# A nanobody interface with a Paenibacillus toxin domain

## The starting design

The starting design was a nanobody that lay along a helical stretch of its target, a polymorphic toxin type 35 domain-containing protein from Paenibacillus, with CDR3 reaching a nearby strand.

Target: MFKRYESHVFSADHIKDGIMKLGKDRQLIFSSITEKIGSVDSSKFKQGSNQMHTKINGYDVTIRFYVNENGTVINVNTFMGTADRVIGNLIK

Starting nanobody: QVQLVESGGGLVQPGGSLRLSCAASGSIGRVLSSGWYRQAPGKQRELVAHITGSGSTNYADSVKGRFTISRDNAKNTVYLQMNSLKPEDTAVYYCNELVFDSSTGDISNMELYNSWGQGTQVTVSS

Structure prediction before any mutation:
């Protein structure tokens, strides 16, 4: 079972929008995204959709993820910029 | 699945010290963060101390300089050293860990397990 993480984060549209500016390769970018998720107060995650705004390598990014019934974070997605639309719980 | 067990709570006089431990078992993959939270009667749960997998720490203002979070990766245990305890530190203390269960940098199943312990009581009283 594959999550949509890599195909969504590194989609053709995200690459065109500059996602590769976040790091030298996909592995570093992936590590940076997980580190940012781990840097926030995880008690603020809510079941369902969650969104956070942060900076990676000096660029504004939006990270979205889903928290299931067991508290597991899944379906992590990231794109350039600070999204105007908040989907679900905005983690501050 | 990750199971977290807190220990080290108890009754202590003001000015005293306690060390809380949180032992993780069943962990798969990499710990992204560990944290200590507390909840006093009639209050919301609040972050006390947070440590990332890379070792960066963050503390609530009310405990800075008195509490220290640390992690022993070999033992899968996170600690909270609490010094100069005050009556307002009285609460149930909970540990939390966010654990990544996929290999770093690959397009494998990326799941982050956000686990909580059952809590340990700390009481600071004369």
């Amino acid at each position: 079972m594959f999550k949509r993480y890599e195909s969504h984060v590194f989609s053709a549209d995200h690459i065109k929008d500059g996602i590769m500016k976040l790091g030298k390769d996909r592995q570093l970018i992936f590590s940076s995204i997980t580190e940012k998720i781990g840097s926030v107060d995880s008690s603020k995650f809510k079941q369902g959709s969650n969104q956070m705004h942060t900076k990676i390598n000096g660029y504004d990014v939006t990270i979205r993820f889903y928290v299931n019934e067991n508290g597991t974070v899944i379906n992590v997605n990231t794109f350039m910029g600070t999204a105007d639309r908040v989907i679900g719980n905005l983690i501050k | 699945q990750v199971q977290l067990v807190e220990s080290g709570g108890g009754l202590v006089q003001p000015g005293g010290s306690l060390r809380l431990s949180c032992a993780a078992s069943g962990s798969i993959g990499r710990v992204l963060s560990s944290g200590w939270y507390r909840q006093a009667p009639g209050k919301q749960r609040e972050l006390v101390a947070h440590i990332t997998g890379s070792g960066s720490t963050n503390y609530a203002d009310s405990v800075k300089g008195r509490f220290t979070i640390s992690r022993d990766n070999a033992k899968n245990t996170v600690y909270l050293q609490m010094n100069s305890l005050k009556p307002e530190d009285t609460a149930v203390y909970y540990c939390n860990e966010l654990v990544f269960d996929s290999s770093t940098g690959d397009i494998s199943n990326m799941e982050l397990y956000n686990s909580w312990g059952q809590g340990t009581q700390v009481t600071v009283s004369s």

Numbering is sequential along each chain and follows no antibody scheme. The structures, and every verdict on whether binding rose, fell or held, came from computation rather than experiment.

CDR1 and CDR2 met target Thr34, Gly38 and Ser39, while framework residues covered target Asp41 and Ser43. In CDR3, Met110 rested on target Phe30, Thr34 and Val76, and Leu112 formed a backbone hydrogen bond with target Val73. Each candidate carried several replacements in the nanobody and was compared with the baseline, the best design up to that point.

## The target strand and neighboring helix

The first candidate changed Arg30 to Thr in CDR1, Ser54 to Tyr in CDR2 and Tyr113 to Met in CDR3. The first two had grazed target Thr34 and Glu35, respectively, and Tyr113 had rested on target Thr72. It ranked worse. Tyr54 leaned on Glu35, but Thr30 and Met113 made no lasting contact, so losing the ring against Thr72 may have outweighed the gain.

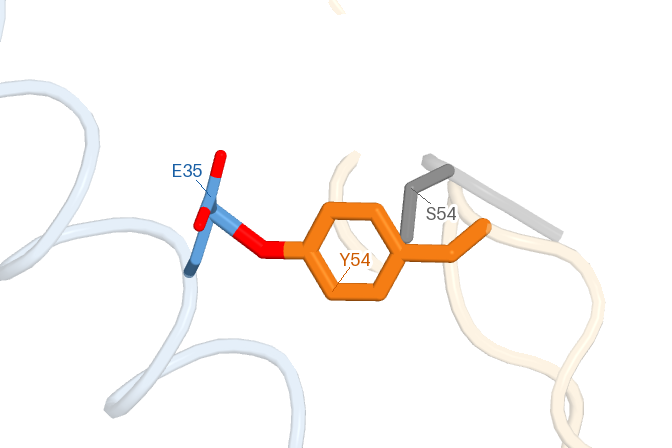
Ser54 to Tyr beside target Glu35, with the old side chain gray, the new one orange and target residues blue. Only one of the repeated predictions is pictured each time, with dashes for its possible hydrogen bonds; the text follows the consensus of the predictions, so the two can differ.

Within CDR3, Gly105 to Phe, Leu112 to Glu and Tyr113 to Leu came next. Gly105 had brushed target Gln27, Leu112 had nestled against target Ile37 and Val73, and Tyr113 had covered Thr72. The predicted effect was strongly negative, and no reliable binding mode emerged. Burying a carboxylate among nonpolar side chains was a plausible cause.

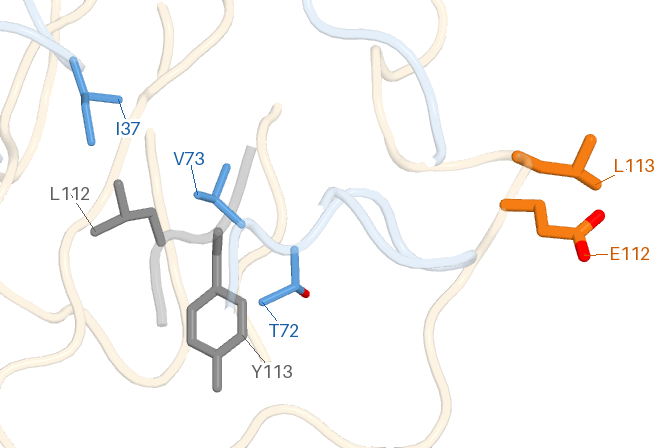
Leu112 to Glu and Tyr113 to Leu, overlaid on the earlier pose, with target Ile37, Thr72 and Val73.

Another candidate combined His50 to Tyr in CDR2 with Gly105 to Thr and Leu112 to Met, altering the same Gln27 and Ile37/Val73 contacts. His50 had touched target Ser39 and hydrogen-bonded to the Gly38 backbone. It came out far behind in the prediction and could not be placed with confidence. Tyrosine may have crowded the helix, or flexible methionine may have fitted loosely.

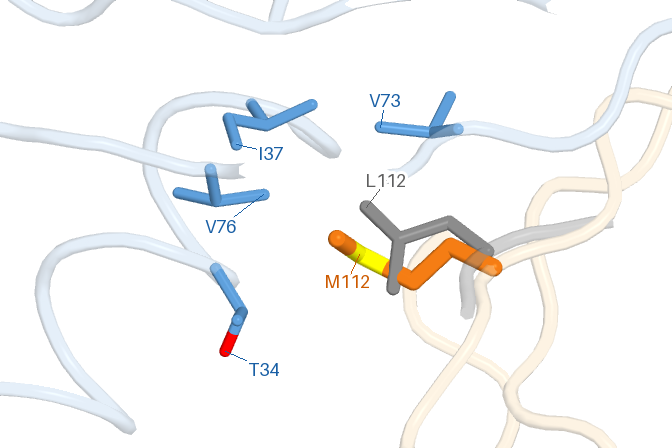
Leu112 to Met with target Thr34, Ile37, Val73 and Val76.

Thr104 to Ser, Ile107 to Phe and Leu112 to Phe all fell in CDR3. Thr104 had lacked a stable partner, Ile107 had skimmed target Glu6, and Leu112 had sat between helix and strand. The calculation disfavored this candidate. Yet Phe112 kept the leucine's contacts and added target Thr34, while Phe107 reached target Gln27 and Phe30. The contacts did not explain the decline.

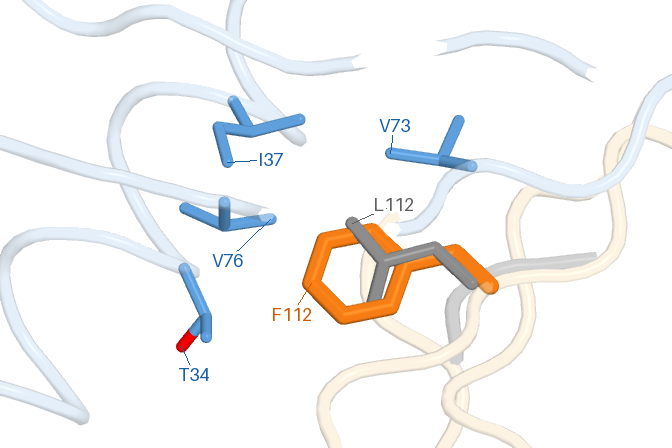
Leu112 to Phe with target Thr34, Ile37, Val73 and Val76.

Leu32 to Tyr, where CDR1 had rested on target Thr34, was paired with Leu112 to Glu at the Ile37/Val73 patch. This candidate ranked far worse and had no dependable pose. Buried charge was again a suspect, as was a ring too bulky for the helix surface.

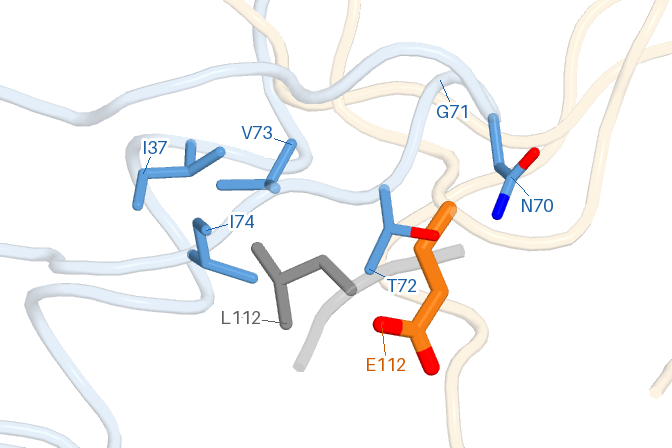
Leu112 to Glu, overlaid on the earlier pose, near target Ile37, Thr72, Val73 and Ile74.

## The helix face from Thr34 to Ser39

Ser33 to Phe in CDR1 accompanied Ser54 to Tyr and Thr104 to Arg. Ser33 had lain against target Gly38 and hydrogen-bonded to its backbone, Ser54 had grazed Glu35, and Thr104 had been free. The candidate underperformed badly in silico, leaving its placement uncertain. Glycine lets a partner approach closely, which probably left little room for phenylalanine.

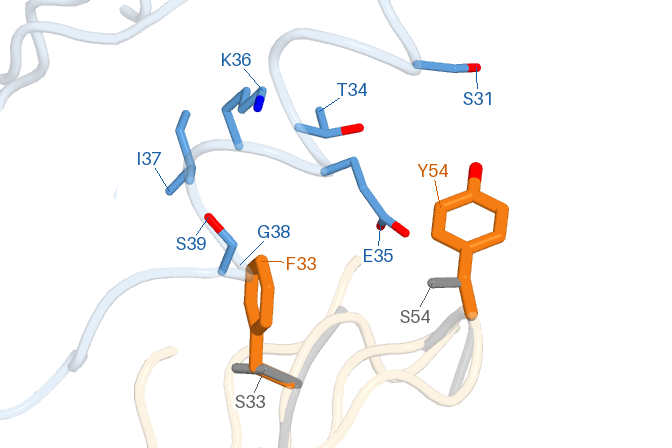
Ser33 to Phe and Ser54 to Tyr, overlaid on the earlier pose, along target Thr34, Glu35, Gly38 and Ser39.

Leu32 to Phe was then joined by Asn109 to Pro and Met110 to Leu in CDR3. Leu32 had met target Thr34, Asn109 had brushed target Met1 and Lys3, and Met110 had spanned Phe30, Thr34 and Val76. The prediction put it far behind, without a trustworthy complex. Ring bulk, a backbone constrained by proline or the loss of methionine's reach could each have contributed.

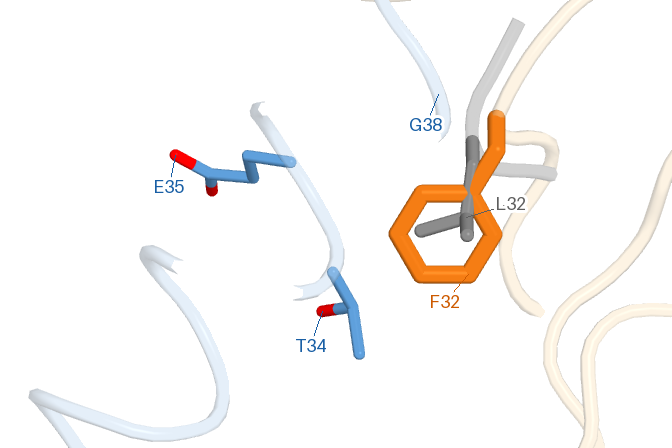
Leu32 to Phe with target Thr34, Glu35 and Gly38.

Leu32 to Ile and Leu112 to Ile altered side-chain branching against target Thr34 and against Ile37 and Val73, respectively. The pair outperformed the starting design in silico and became the baseline. Both isoleucines kept the old contacts. The binder's Tyr37 gained a hydrogen bond to target Ser42 and its Thr52 one to Glu35, although Leu98 left target Ile37. A subtle reseating of the nanobody may have been responsible.

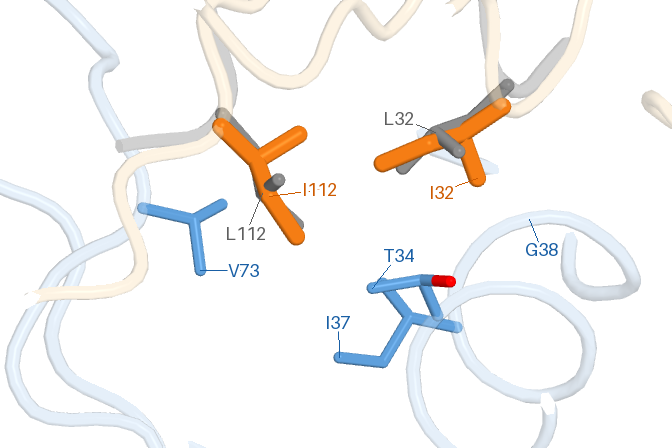
Leu112 to Ile and Leu32 to Ile with target Thr34, Ile37, Gly38 and Val73.

On this baseline, His50 to Leu was combined with Ser102 to Arg and Asn109 to Asp in CDR3. His50 had touched target Ser39 and Val40 and hydrogen-bonded to the Gly38 and Ser39 backbone. Ser102 had been unengaged, and Asn109 had skimmed target Tyr5. The predicted effect was positive, and all three were carried forward. Leu50 retained only the Ser39 contact and Arg102 found no partner, but Asp109 formed a salt bridge with target Arg4, which perhaps offset the lost hydrogen bonds.

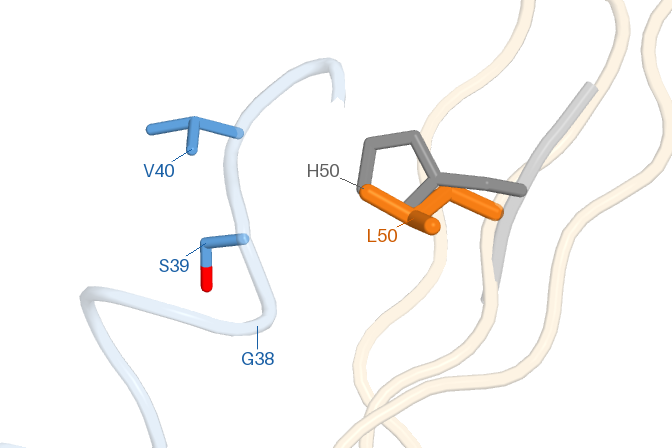
His50 to Leu with target Gly38, Ser39 and Val40.

Ser33 to Asn and Asp109 to Thr addressed the contacts with target Gly38 and Arg4. This candidate ranked worse. Asn33 preserved both the packing and the backbone hydrogen bond, whereas neutral Thr109 lost hold of the target, making the missing salt bridge the likelier explanation.

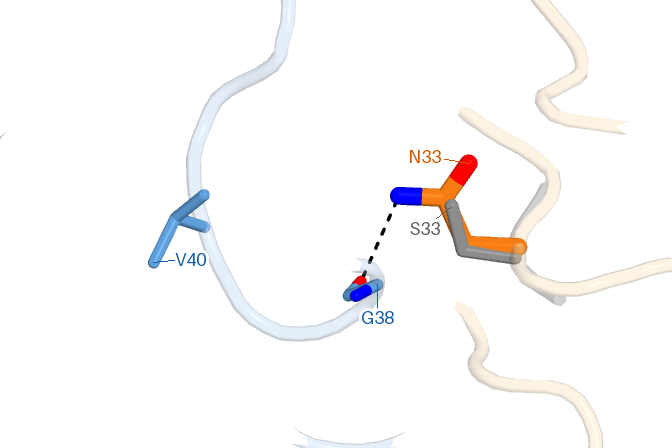
Ser33 to Asn with target Gly38 and Val40.

## The surfaces around Phe30 and Ser42

In CDR3, Ser108 to Tyr was tried with Met110 to Arg. Ser108 had brushed target Arg4, and Met110 had lain on target Phe30 and Val76. The candidate was disfavored by the calculation. Tyr108 spread over target Lys3, Glu6, Arg26 and Phe30 and hydrogen-bonded to the Arg26 and Gln27 backbone, but Arg110 merely grazed Tyr5. New peripheral contacts apparently could not repay the loss of methionine's nonpolar packing.

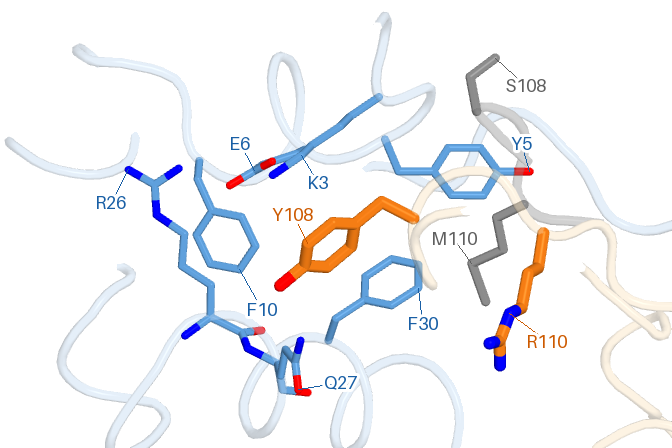
Ser108 to Tyr and Met110 to Arg, with the old binder overlaid on the new pose, near target Lys3, Tyr5, Glu6, Arg26 and Phe30.

Asn96 to Asp, Leu98 to Trp and Phe100 to Trp followed, also in CDR3. Asn96 had hydrogen-bonded to target Ser42, Leu98 had touched Ser42 and Phe45, and Phe100 had made no consistent contact. The candidate came out behind in the prediction. Trp98 hydrogen-bonded to Ser42 and added target Val73, but Asp96 lost its bond and Trp100 only skimmed the helix. Framework Tyr37 and Trp116 both left target Ser43, suggesting that the extra bulk had lifted that edge.

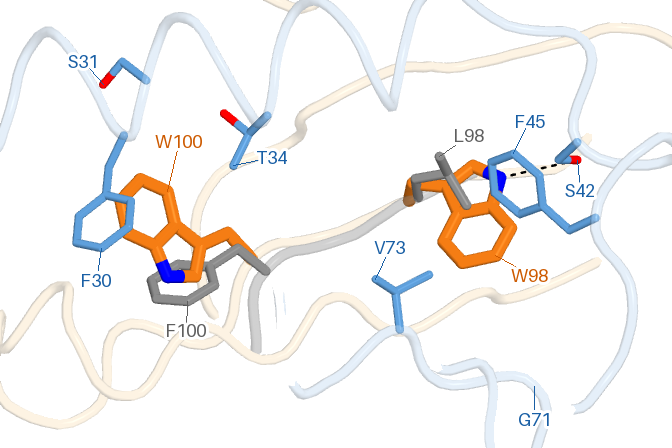
Leu98 to Trp and Phe100 to Trp among target Phe30, Thr34, Ser42, Phe45 and Val73.

Ile28 to Val in CDR1, with Phe100 to Tyr and Ser103 to Val in CDR3, changed residues that had all lacked lasting target contact. This candidate ranked better and became the baseline. Tyr100 now rested on target Phe30, while both valines remained unengaged. Aromatic packing was the visible gain, although the valines may have helped shape the loops.

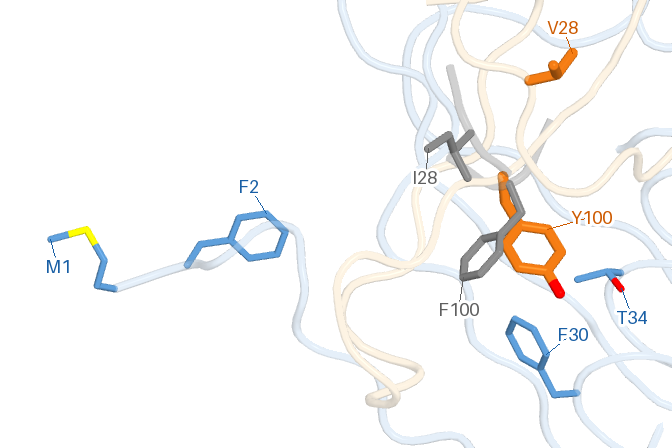
Phe100 to Tyr and Ile28 to Val with target Met1, Phe2, Phe30 and Thr34.

## CDR2 at Glu35 and the adjoining contacts

Thr52 to Asp and Ser56 to His in CDR2 were combined with Arg102 to Lys. Thr52 had hydrogen-bonded to target Glu35 and touched Ser39, Ser56 had grazed Glu35, and Arg102 had been free. The candidate underperformed in silico. None of the new residues held the target, and Met110 lost target Val76, though Tyr100 gained Thr34. Aspartate probably repelled the glutamate to which threonine had donated a hydrogen bond.

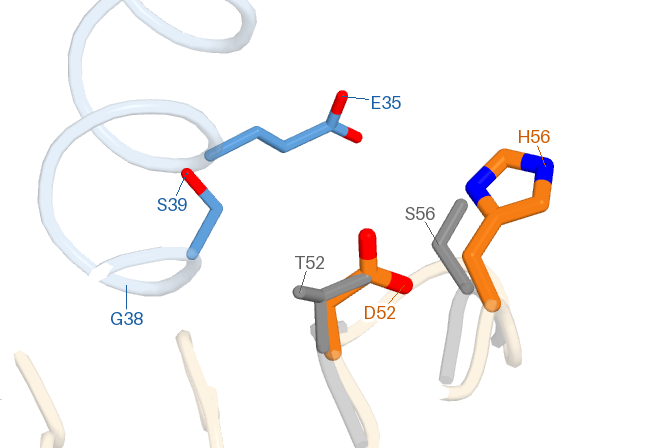
Thr52 to Asp and Ser56 to His with target Glu35, Gly38 and Ser39.

Tyr100 to Phe and Ile112 to Leu restored the original residues opposite target Phe30 and Ile37/Val73, alongside Ser108 to Leu, where serine had brushed target Ser7. The calculation strongly disfavored the candidate and found no convincing pose. Since the starting design had accommodated both restored residues, either Leu108 was disruptive or the altered interface now depended on Tyr100 or Ile112.

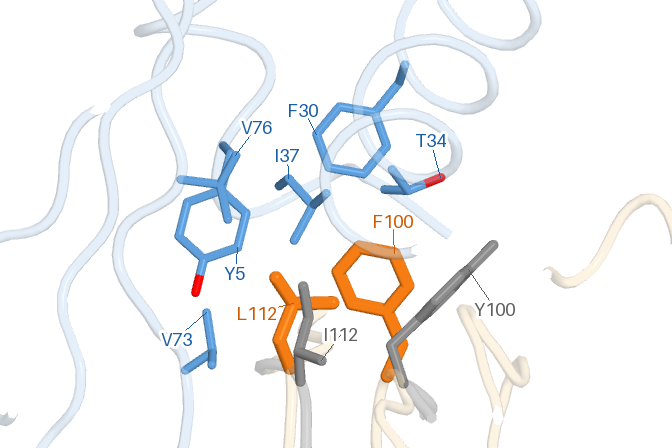
Ile112 to Leu and Tyr100 to Phe with target Phe30, Thr34, Ile37, Val73 and Val76.

Ser33 to Gly, Thr52 to Ser and Leu98 to Asn affected residues that had met target Gly38, Glu35/Ser39 and Ser42/Phe45, respectively. The predicted effect was sharply negative, with no reliable placement. Each replacement removed side-chain carbon, so packing may have thinned at several points at once.

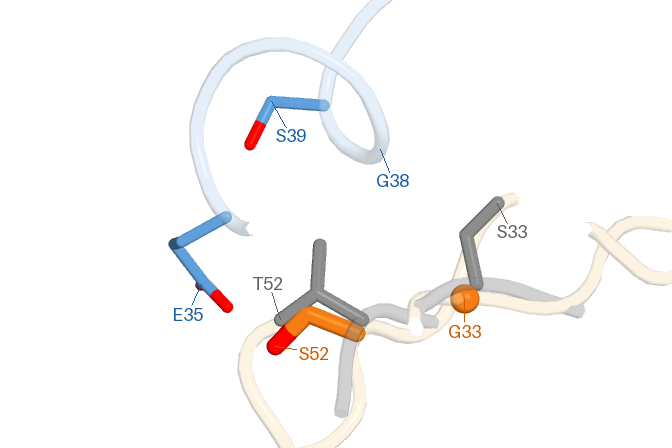
Thr52 to Ser and Ser33 to Gly, overlaid on the earlier pose, with target Glu35, Gly38 and Ser39.

## The interface as a whole

The best design carried Val28, Ile32, Leu50, Tyr100, Arg102, Val103, Asp109 and Ile112. It ranked far better than the start, and its interface was predicted with confidence.

Final nanobody: QVQLVESGGGLVQPGGSLRLSCAASGSVGRVISSGWYRQAPGKQRELVALITGSGSTNYADSVKGRFTISRDNAKNTVYLQMNSLKPEDTAVYYCNELVYDRVTGDISDMEIYNSWGQGTQVTVSS

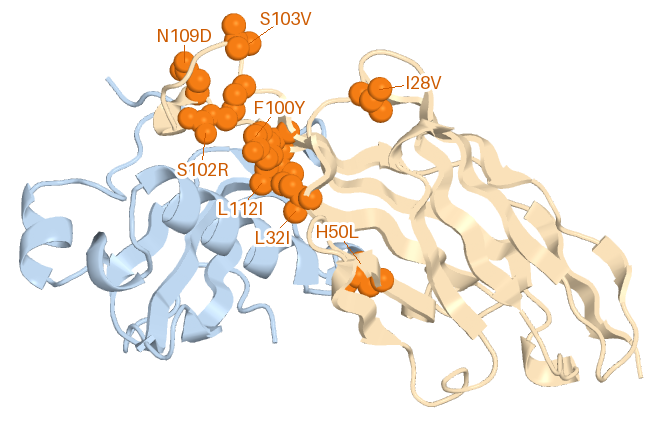
The final complex, with the target pale blue, the binder pale orange and side chains that differ from the start as orange spheres.

Although no replacement was tested alone, the predictions favored a closely fitted, largely nonpolar center. In the binder, that meant Ile112 against target Ile37 and Val73 with its backbone hydrogen bond intact, Ile32 on Thr34, Leu50 on Ser39, Leu98 on Phe45, and Met110 across Phe30, Thr34 and Val76. Tyr100 and Tyr113 supplied rings for target Phe30 and Thr72.

Around this center, the predictions favored a small Ser33 facing target Gly38, the hydroxyls of Thr52 and Ser54 at Glu35, Asn96 at Ser42, and framework Tyr37 at Asp41 and Ser42. Asp109 appeared useful near target Arg4, although that salt bridge was absent from the final model. Candidates were disfavored when they carried charge at binder positions 52, 96, 110 or 112, phenylalanine or tyrosine at 32, 33, 50 or 112, or tryptophan at 98, and added contacts did not reliably make up for a disturbed center.